# Shaping a minibinder against an HTH bat-type domain protein

A phenylalanine sits among methionine and leucine side chains on one helix of this target, an HTH bat-type domain-containing protein from Thermoplasmata. The site extends from that greasy patch past an acidic rim to a neighboring sheet. None of these binders was made or assayed, so all structures and binding effects are predictions.

Target sequence, possibly one domain of the protein: MRDAIRMIMRQVTIEIELNEAAKRERRPTFEHIESYEVLEVLKMDYEQALFVDLIECVTREGVSIHDLPNIGNMEVLSVIKSEGNRHTCLVKGHEEGEAAESYGELDLDLIYTTPSFQSLDRVVLSFIGEQRNLMRFVEMLKGADFGQITNMTFKRGAYQRKDLLSVLTDKQREVMVAAYRYGYYDIPKGISSVRLSERVALSKPTMLEHLRKAERRLMAEIMAGYSDQSG

Starting binder, 86 residues: MIKAIARFLEKATKEQKQNFFRRASRILPKDDPRVQEFRRLVEEGDDGTIDEEIELLIEILKKFKGDSILMPAIFTIFDLFYGFDR

Predicted structure:
Amino acid sequence: MRDAIRMIMRQVTIEIELNEAAKRERRPTFEHIESYEVLEVLKMDYEQALFVDLIECVTREGVSIHDLPNIGNMEVLSVIKSEGNRHTCLVKGHEEGEAAESYGELDLDLIYTTPSFQSLDRVVLSFIGEQRNLMRFVEMLKGADFGQITNMTFKRGAYQRKDLLSVLTDKQREVMVAAYRYGYYDIPKGISSVRLSERVALSKPTMLEHLRKAERRLMAEIMAGYSDQSG
Amino acid sequence: MIKAIARFLEKATKEQKQNFFRRASRILPKDDPRVQEFRRLVEEGDDGTIDEEIELLIEILKKFKGDSILMPAIFTIFDLFYGFDR
């Protein structure tokens, strides 16, 4: 039997059929649209509380997408293209002031990703994280009384080189890219940790914490493949 | 994100508050005394205790803000109903 590795990164995708109470609560969001699907997460900036997605929205009969400045609480920035009642939209969620500061302090062990789909009666959610953390998260959601999980699949996290950075939060990725760009990982170092923290507008302890977590997540993803081969 | 939830609760209808409280109360750590009090108030459903329920919930979330799994679960519940999931 292969031992579970605490640091194995996986992606869980769950399908939920919503109960009647949840449907009633969500009806305003789906009054003019049938559904939306996240095609790509473009920005998840917890420090600025700024979230930008590319979505495909399906409008109900007789609805013009141009009459919908928002889809739920997401602002429609642009309608990229339309094919019948299917519209590719750039959307934004943003908090300001004190609420934005709250987002900037979060250190989450789960990463929201695609596939992601929402309709009045059905939701698909996907997250990347350590296997045991994903299992705990799913068990918490089962207790929350919004519906029934009708399907759940697990797969390995991102495998391709360009996809390795997807296991990082946006802030972790931003700080790590800056660290690489300014030579923090060079030998000898091209920039001190103090100077790097100034470049990314963070305190030194906060910046180092982001780097440490980014390094841990990347190493876990790389090493999980090695552990599977040795088994 | 605790402040985002507090901001939402300032603007939410009574029904929205009660629905969010009910779902949150089901996943919060059951052995914590403040969570036990919150669950009791939510179960009783008295409109006169809604402000106390808000204060308790915010206090509880601050206590558990370092729980990197509980907080995403709370945020997922919040986002399913208000369309702002990140």

That phenylalanine, the target's F137, lay under binder helix 5. Binder helix 2 faced the rim at E25 and D145, and the tail reached the sheet. Each step mutated the working design, the best so far, and was compared with it. Mutations always refer to the binder.

## Helix 2 and the acidic rim

Step 1, R7→V + R23→K, was a large predicted loss. Valine gave up the salt bridge to target E95. Lysine still paired with target E25 but lost arginine's contact with A144 and its hydrogen bond to the D145 backbone. Arginine's broad tip can serve several partners at once, which may have mattered here.

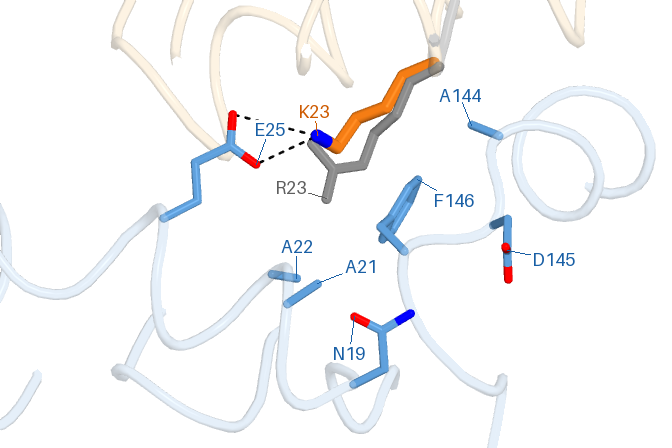
R23→K near target E25, A144 and D145, with the old side chain gray, the new one orange and target residues blue. Throughout, dashed lines are the polar contacts of just the one model drawn; a bond that most other predictions lack is treated as absent in the text.

Step 2, R23→K + F81→Q + D85→V, was predicted to bind worse. This time lysine held the target's D145 backbone but released E25. Glutamine kept only A22 from the target pocket that F81 had filled, which also included E25, R26 and F146. V85 traded a hydrogen bond to target Y112 for contact with Y36 and M74.

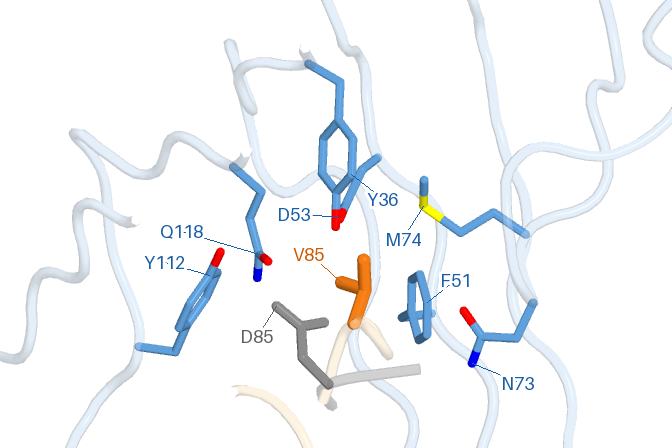
D85→V beside target Y36, D53, M74 and Y112.

With R23→L + R26→K + I27→V + T76→M, step 3 was expected to be a much weaker binder. No reliable binding mode emerged. The helix 2 mutations altered the residues holding the target's G143–D145 turn, while methionine added bulk near target L141. Any of them could have been responsible.

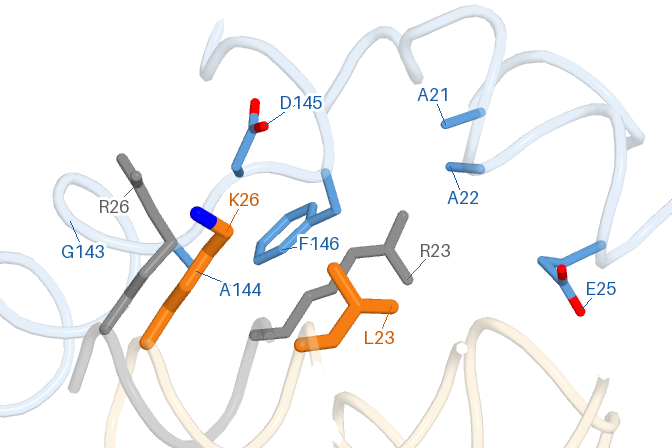
R23→L + R26→K by target E25, G143, A144 and D145.

## Helix 5 and its neighbors

R22→K + L80→Q, step 4, was predicted to bind far more weakly, and the binder could not be placed with confidence. R22 had paired with target D145, and L80 had nestled against V123 and F146. Burying a polar amide among those hydrophobic groups was plausibly costly.

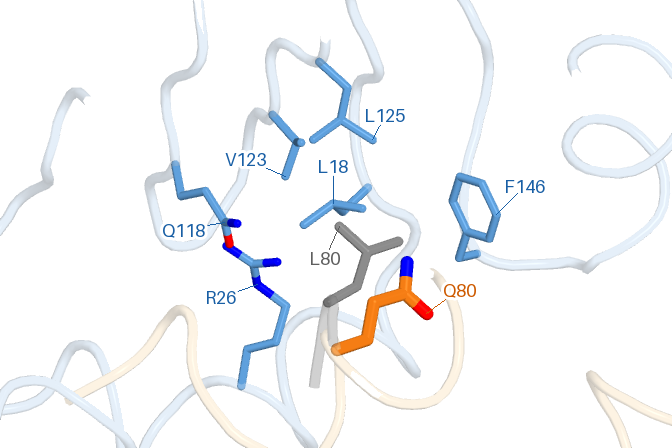
L80→Q, laid onto the earlier design's pose, near target V123, L125 and F146.

Step 5 combined D67→E + S68→N + I69→Y for a large predicted loss. D67 had formed a salt bridge with target R136, S68 had hydrogen-bonded to D109, and I69 had sat among L110, N133, R136 and F137. Tyrosine may have been too big for that niche, though the model was too uncertain to show it.

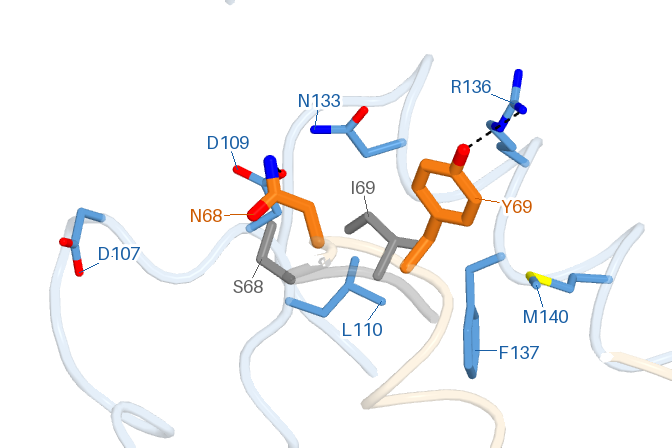
I69→Y + S68→N near target D109, L110, R136 and F137.

Step 6, R22→M + R23→A + F75→Y, was predicted to bind much worse, again without a dependable arrangement. It removed positive charges facing target E25 and D145 and added a hydroxyl to the ring resting on L106.

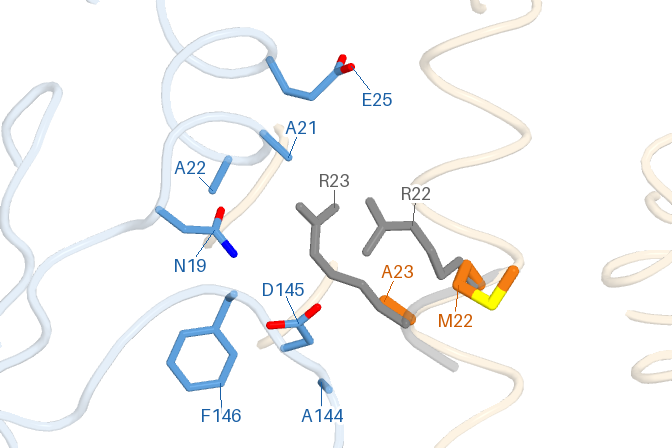
R23→A + R22→M opposite target E25 and D145.

In step 7, I69→V + L80→I was predicted to bind more tightly and became the working design. Valine let go of target L110 but kept N133, R136 and F137. I80 preserved the backbone hydrogen bond to target R26 and exchanged F146 for L125. Meanwhile, binder T76 reached F137 and binder D79 bonded to Q118. These small hydrophobic adjustments may have let the helix settle better.

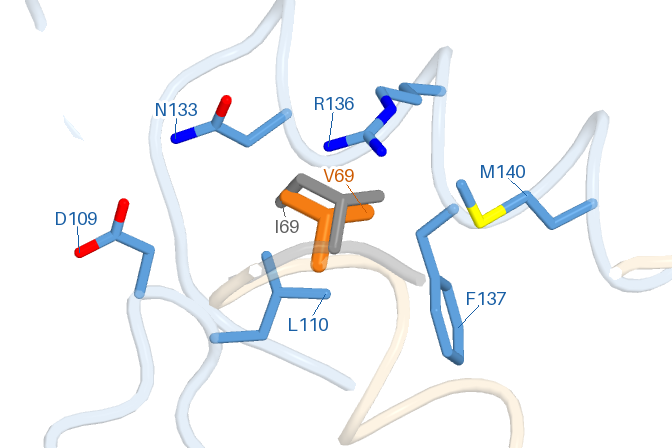
I69→V among target L110, N133, R136 and F137.

P72→M + A73→M + T76→Y + F81→N made step 8 a large predicted loss, with no trustworthy complex. The compact residues at 72, 73 and 76 had all touched target F137, so enlarging them probably crowded it. Asparagine also replaced the ring that had leaned on target F146.

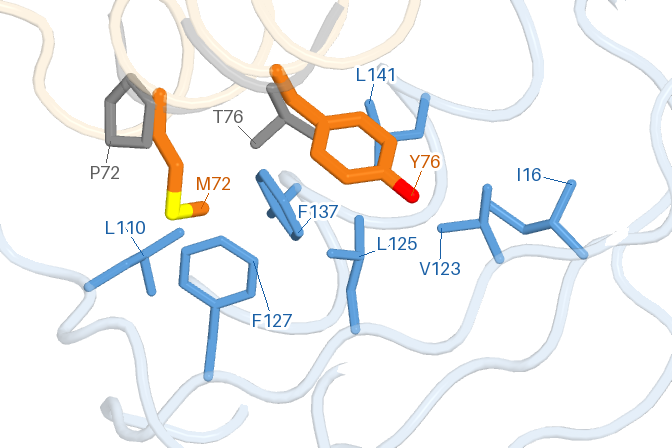
T76→Y + P72→M, laid onto the earlier design's pose, around target L110, F137 and L141.

Step 9, N19→A + R22→Y + V69→A, was expected to be a far weaker binder. A19 still touched target E25, but tyrosine offered D145 a neutral hydrogen bond in place of a salt bridge. A69 lost target N133, and nearby binder residues slipped off L108, suggesting that alanine underfilled the niche.

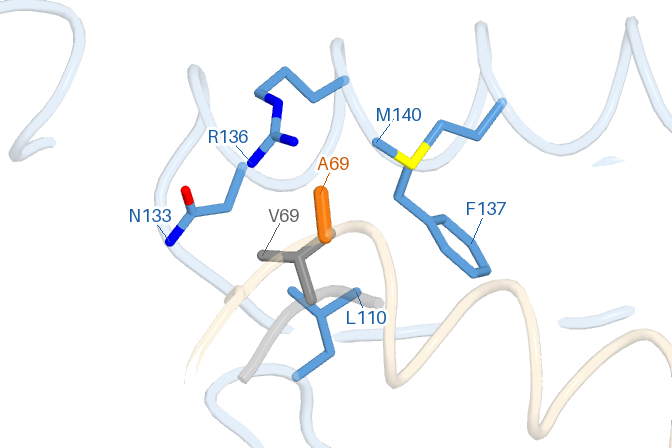
V69→A beside target N133, R136 and F137.

Step 10, Q16→E + E53→Q + S68→G, gave a predicted gain and was carried forward. Binder positions 16 and 53 had no steady target partner before or after. Glycine shed serine's side-chain contacts yet kept the backbone hydrogen bond to target D109, and binder M71 reached L106. Glycine may have eased the turn into helix 5, but the contacts did not clearly explain the gain.

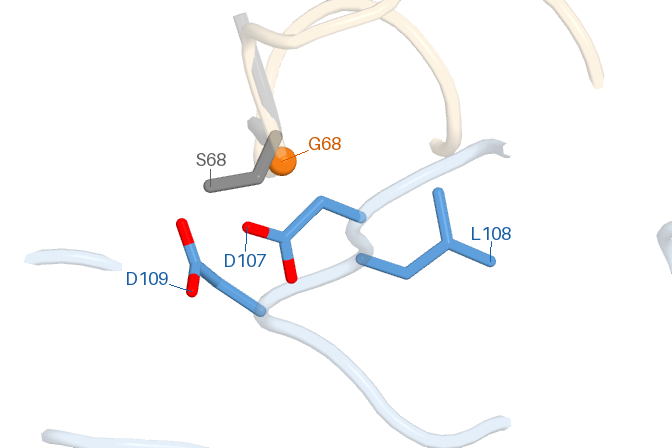
S68→G alongside target D107, L108 and D109.

R22→K + A73→V + F81→Y + Y82→E, step 11, was predicted to bind much more weakly, leaving the binder's position unresolved. R22 had by then bridged target E25 and D145, and Y82 had bonded to N73 through its backbone. Extra bulk against target F137 or F146 was one possible cause among several.

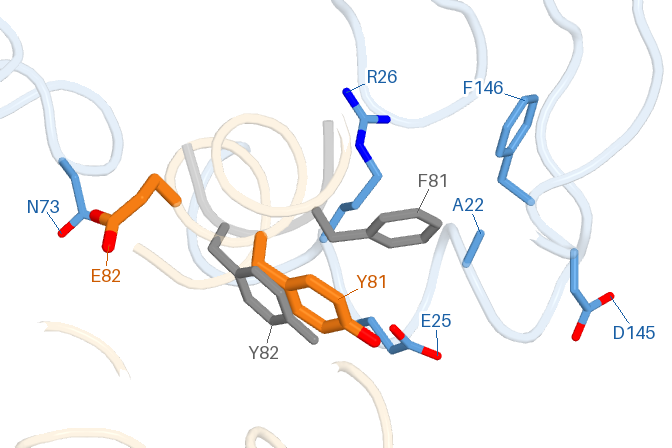
F81→Y + Y82→E, laid onto the earlier design's pose, near target E25, N73 and F146.

## The chain ends and the sheet

Step 12, K3→E + R86→K, left predicted binding about level, and the working design stayed. E3 remained against target Y103 and hydrogen-bonded to the A100 backbone. K86 lost arginine's hold on target F51, Y112 and D53. Either that hold contributed little or the other mutation offset its loss.

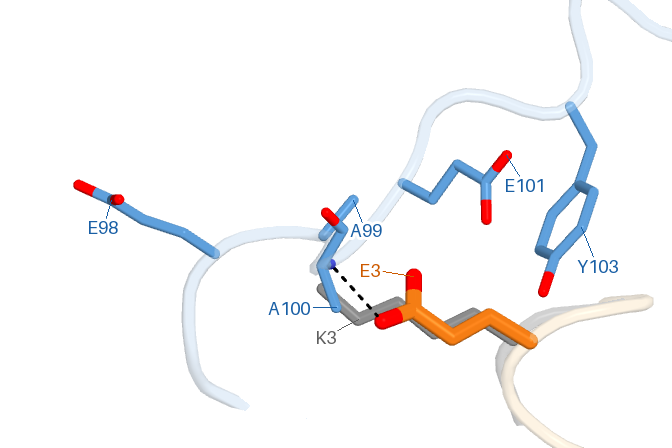
K3→E near target A100 and Y103.

Step 13, Y82→R + F84→A + D85→R + R86→P, was expected to be a stronger binder and became the working design. D85 had sat uncomfortably near the target's like-charged D53. R85 instead formed a salt bridge with it and lay across Y36, V38, M44, F51 and Y112. P86 gave up its predecessor's pairing with D53 and rested on target Y112, Q118 and L125.

The backbone found new partners too. Position 82 switched from target N73 to T29, and residues 83–85 hydrogen-bonded to Y36, whereas F84 had only grazed N73. The reseated tail seemingly outweighed the loss of binder R22's salt bridges.

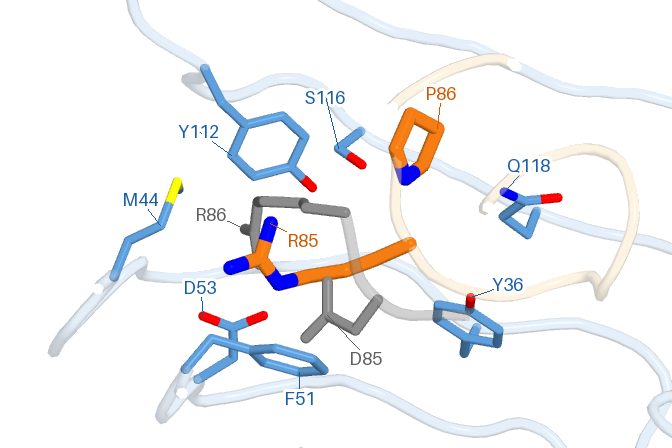
D85→R + R86→P, with the old binder laid onto the new pose, near target Y36, F51, D53 and Y112.

## Helix 5 and the turn into the tail

A73→V + F81→N, step 14, was a large predicted loss and yielded no convincing placement. A73 had fitted against target F137 and M140, and F81 against E25 and F146. A small polar amide was probably a poor substitute for that ring.

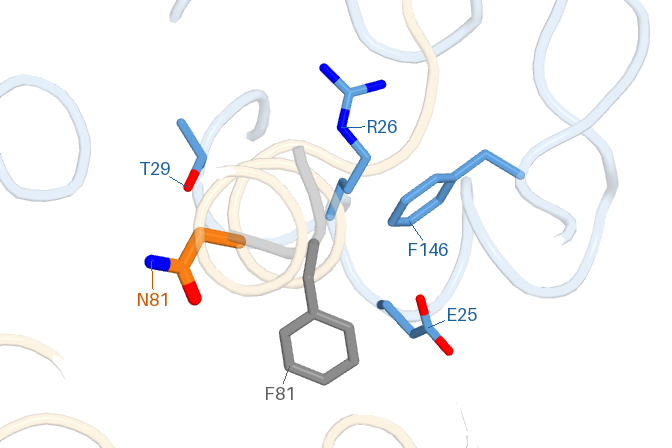
F81→N, laid onto the earlier design's pose, by target E25 and F146.

Step 15, A73→V + G83→T, was predicted to bind worse. Valine added contact with target L141, but binder I27 lost M140. Threonine only brushed its surroundings, and the backbone bonds from 83 and 84 to target Y36 disappeared. The tail may have needed glycine's freedom to bend.

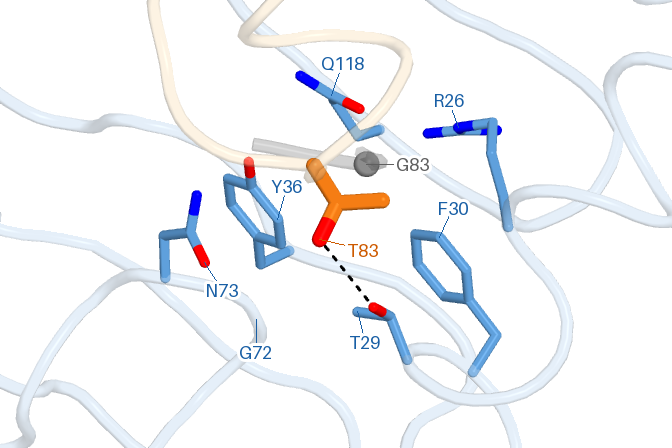
G83→T near target T29, Y36 and Q118.

For step 16, V69→I + R82→Y restored the starting residues at both positions and was predicted to bind more weakly. Isoleucine met the same target residues as valine. The backbone at 82 returned from target T29 to N73, and binder I77 and R23 lost F146, hinting at a less favorable seating.

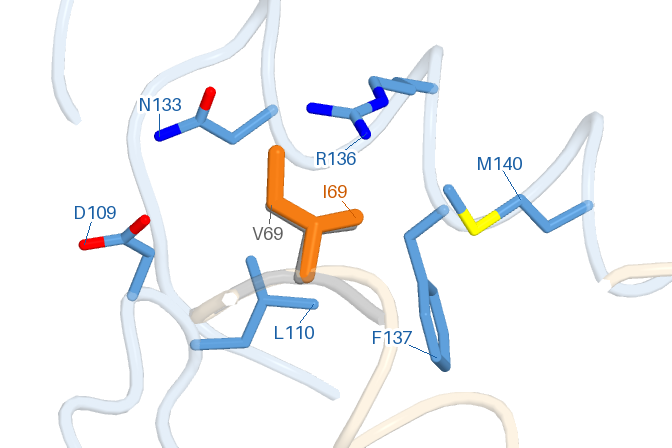
V69→I next to target N133, R136 and F137.

Step 17, M1→V + I80→F + F81→Q, was expected to be a weaker binder. Valine lost methionine's contacts with target Y46 and A49. F80 reached target V123 as well as F146 but dropped the backbone bond to R26. Q81 left F146 and scarcely met E25, so the ring at 80 apparently could not make up for what was lost.

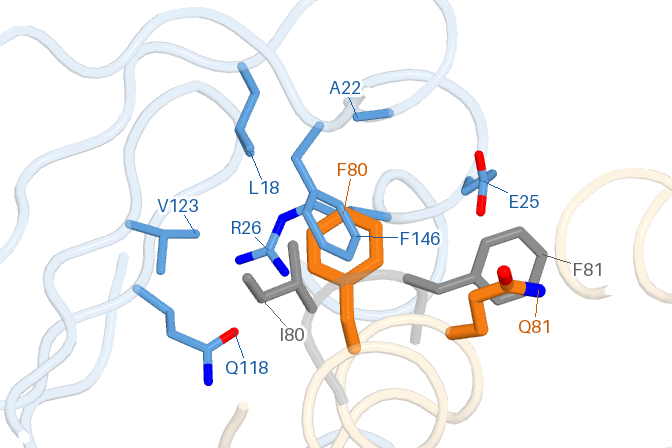
I80→F + F81→Q near target E25, R26, V123 and F146.

K62→F + D79→L, step 18, was a predicted loss. K62 had lain against target Y103 and D79 had skimmed Q118, while neither replacement found a steady partner. The added hydrophobic surface seemed to buy nothing, and binder A84 lost its bond to target Y36.

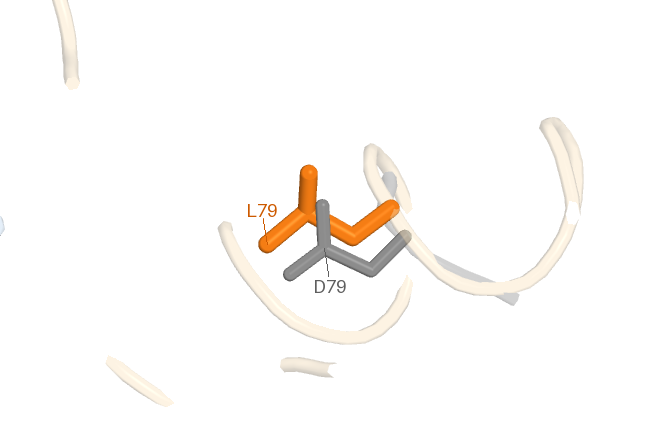
D79→L, with no target residue close enough to be drawn.

## What the target favors

The best design came from step 13 and was predicted to bind far better than the start. It carried Q16→E + E53→Q + S68→G + I69→V + L80→I + Y82→R + F84→A + D85→R + R86→P.

Final sequence: MIKAIARFLEKATKEEKQNFFRRASRILPKDDPRVQEFRRLVEEGDDGTIDEQIELLIEILKKFKGDGVLMPAIFTIFDIFRGARP

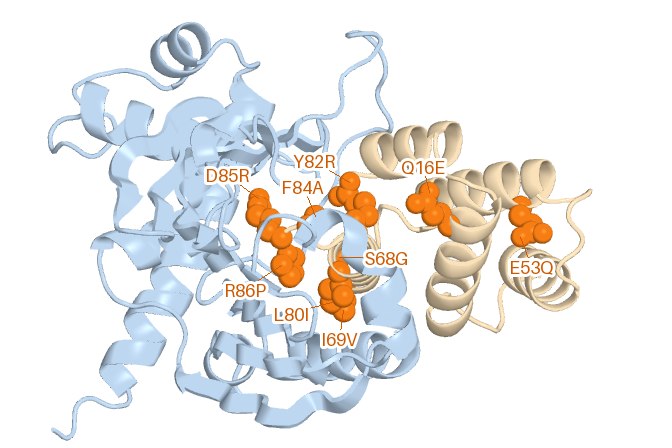
The whole final complex, with the target pale blue, the binder pale orange and side chains that differ from the start as orange spheres.

Because mutations always came in groups, preferences at single positions are inferences. Around the target's F137 and M140, the predictions favored compact binder residues: V69, P72, A73 and T76, preceded by G68 bonding to target D109. Near target F146 they favored an aliphatic I80 beside an aromatic F81. At the rim they favored R23, able to engage both target E25 and the A144–D145 backbone. On the sheet they favored a tail with R82, G83 and A84 bonding through the backbone, R85 paired with target D53, and P86 against Y112.

The predictions argued against bulkier residues over F137, a polar side chain at 80, an acid facing target D53, and hydrophobic groups with nothing to touch. Every variant that replaced binder R22, R23, A73 or F81 was predicted to bind worse.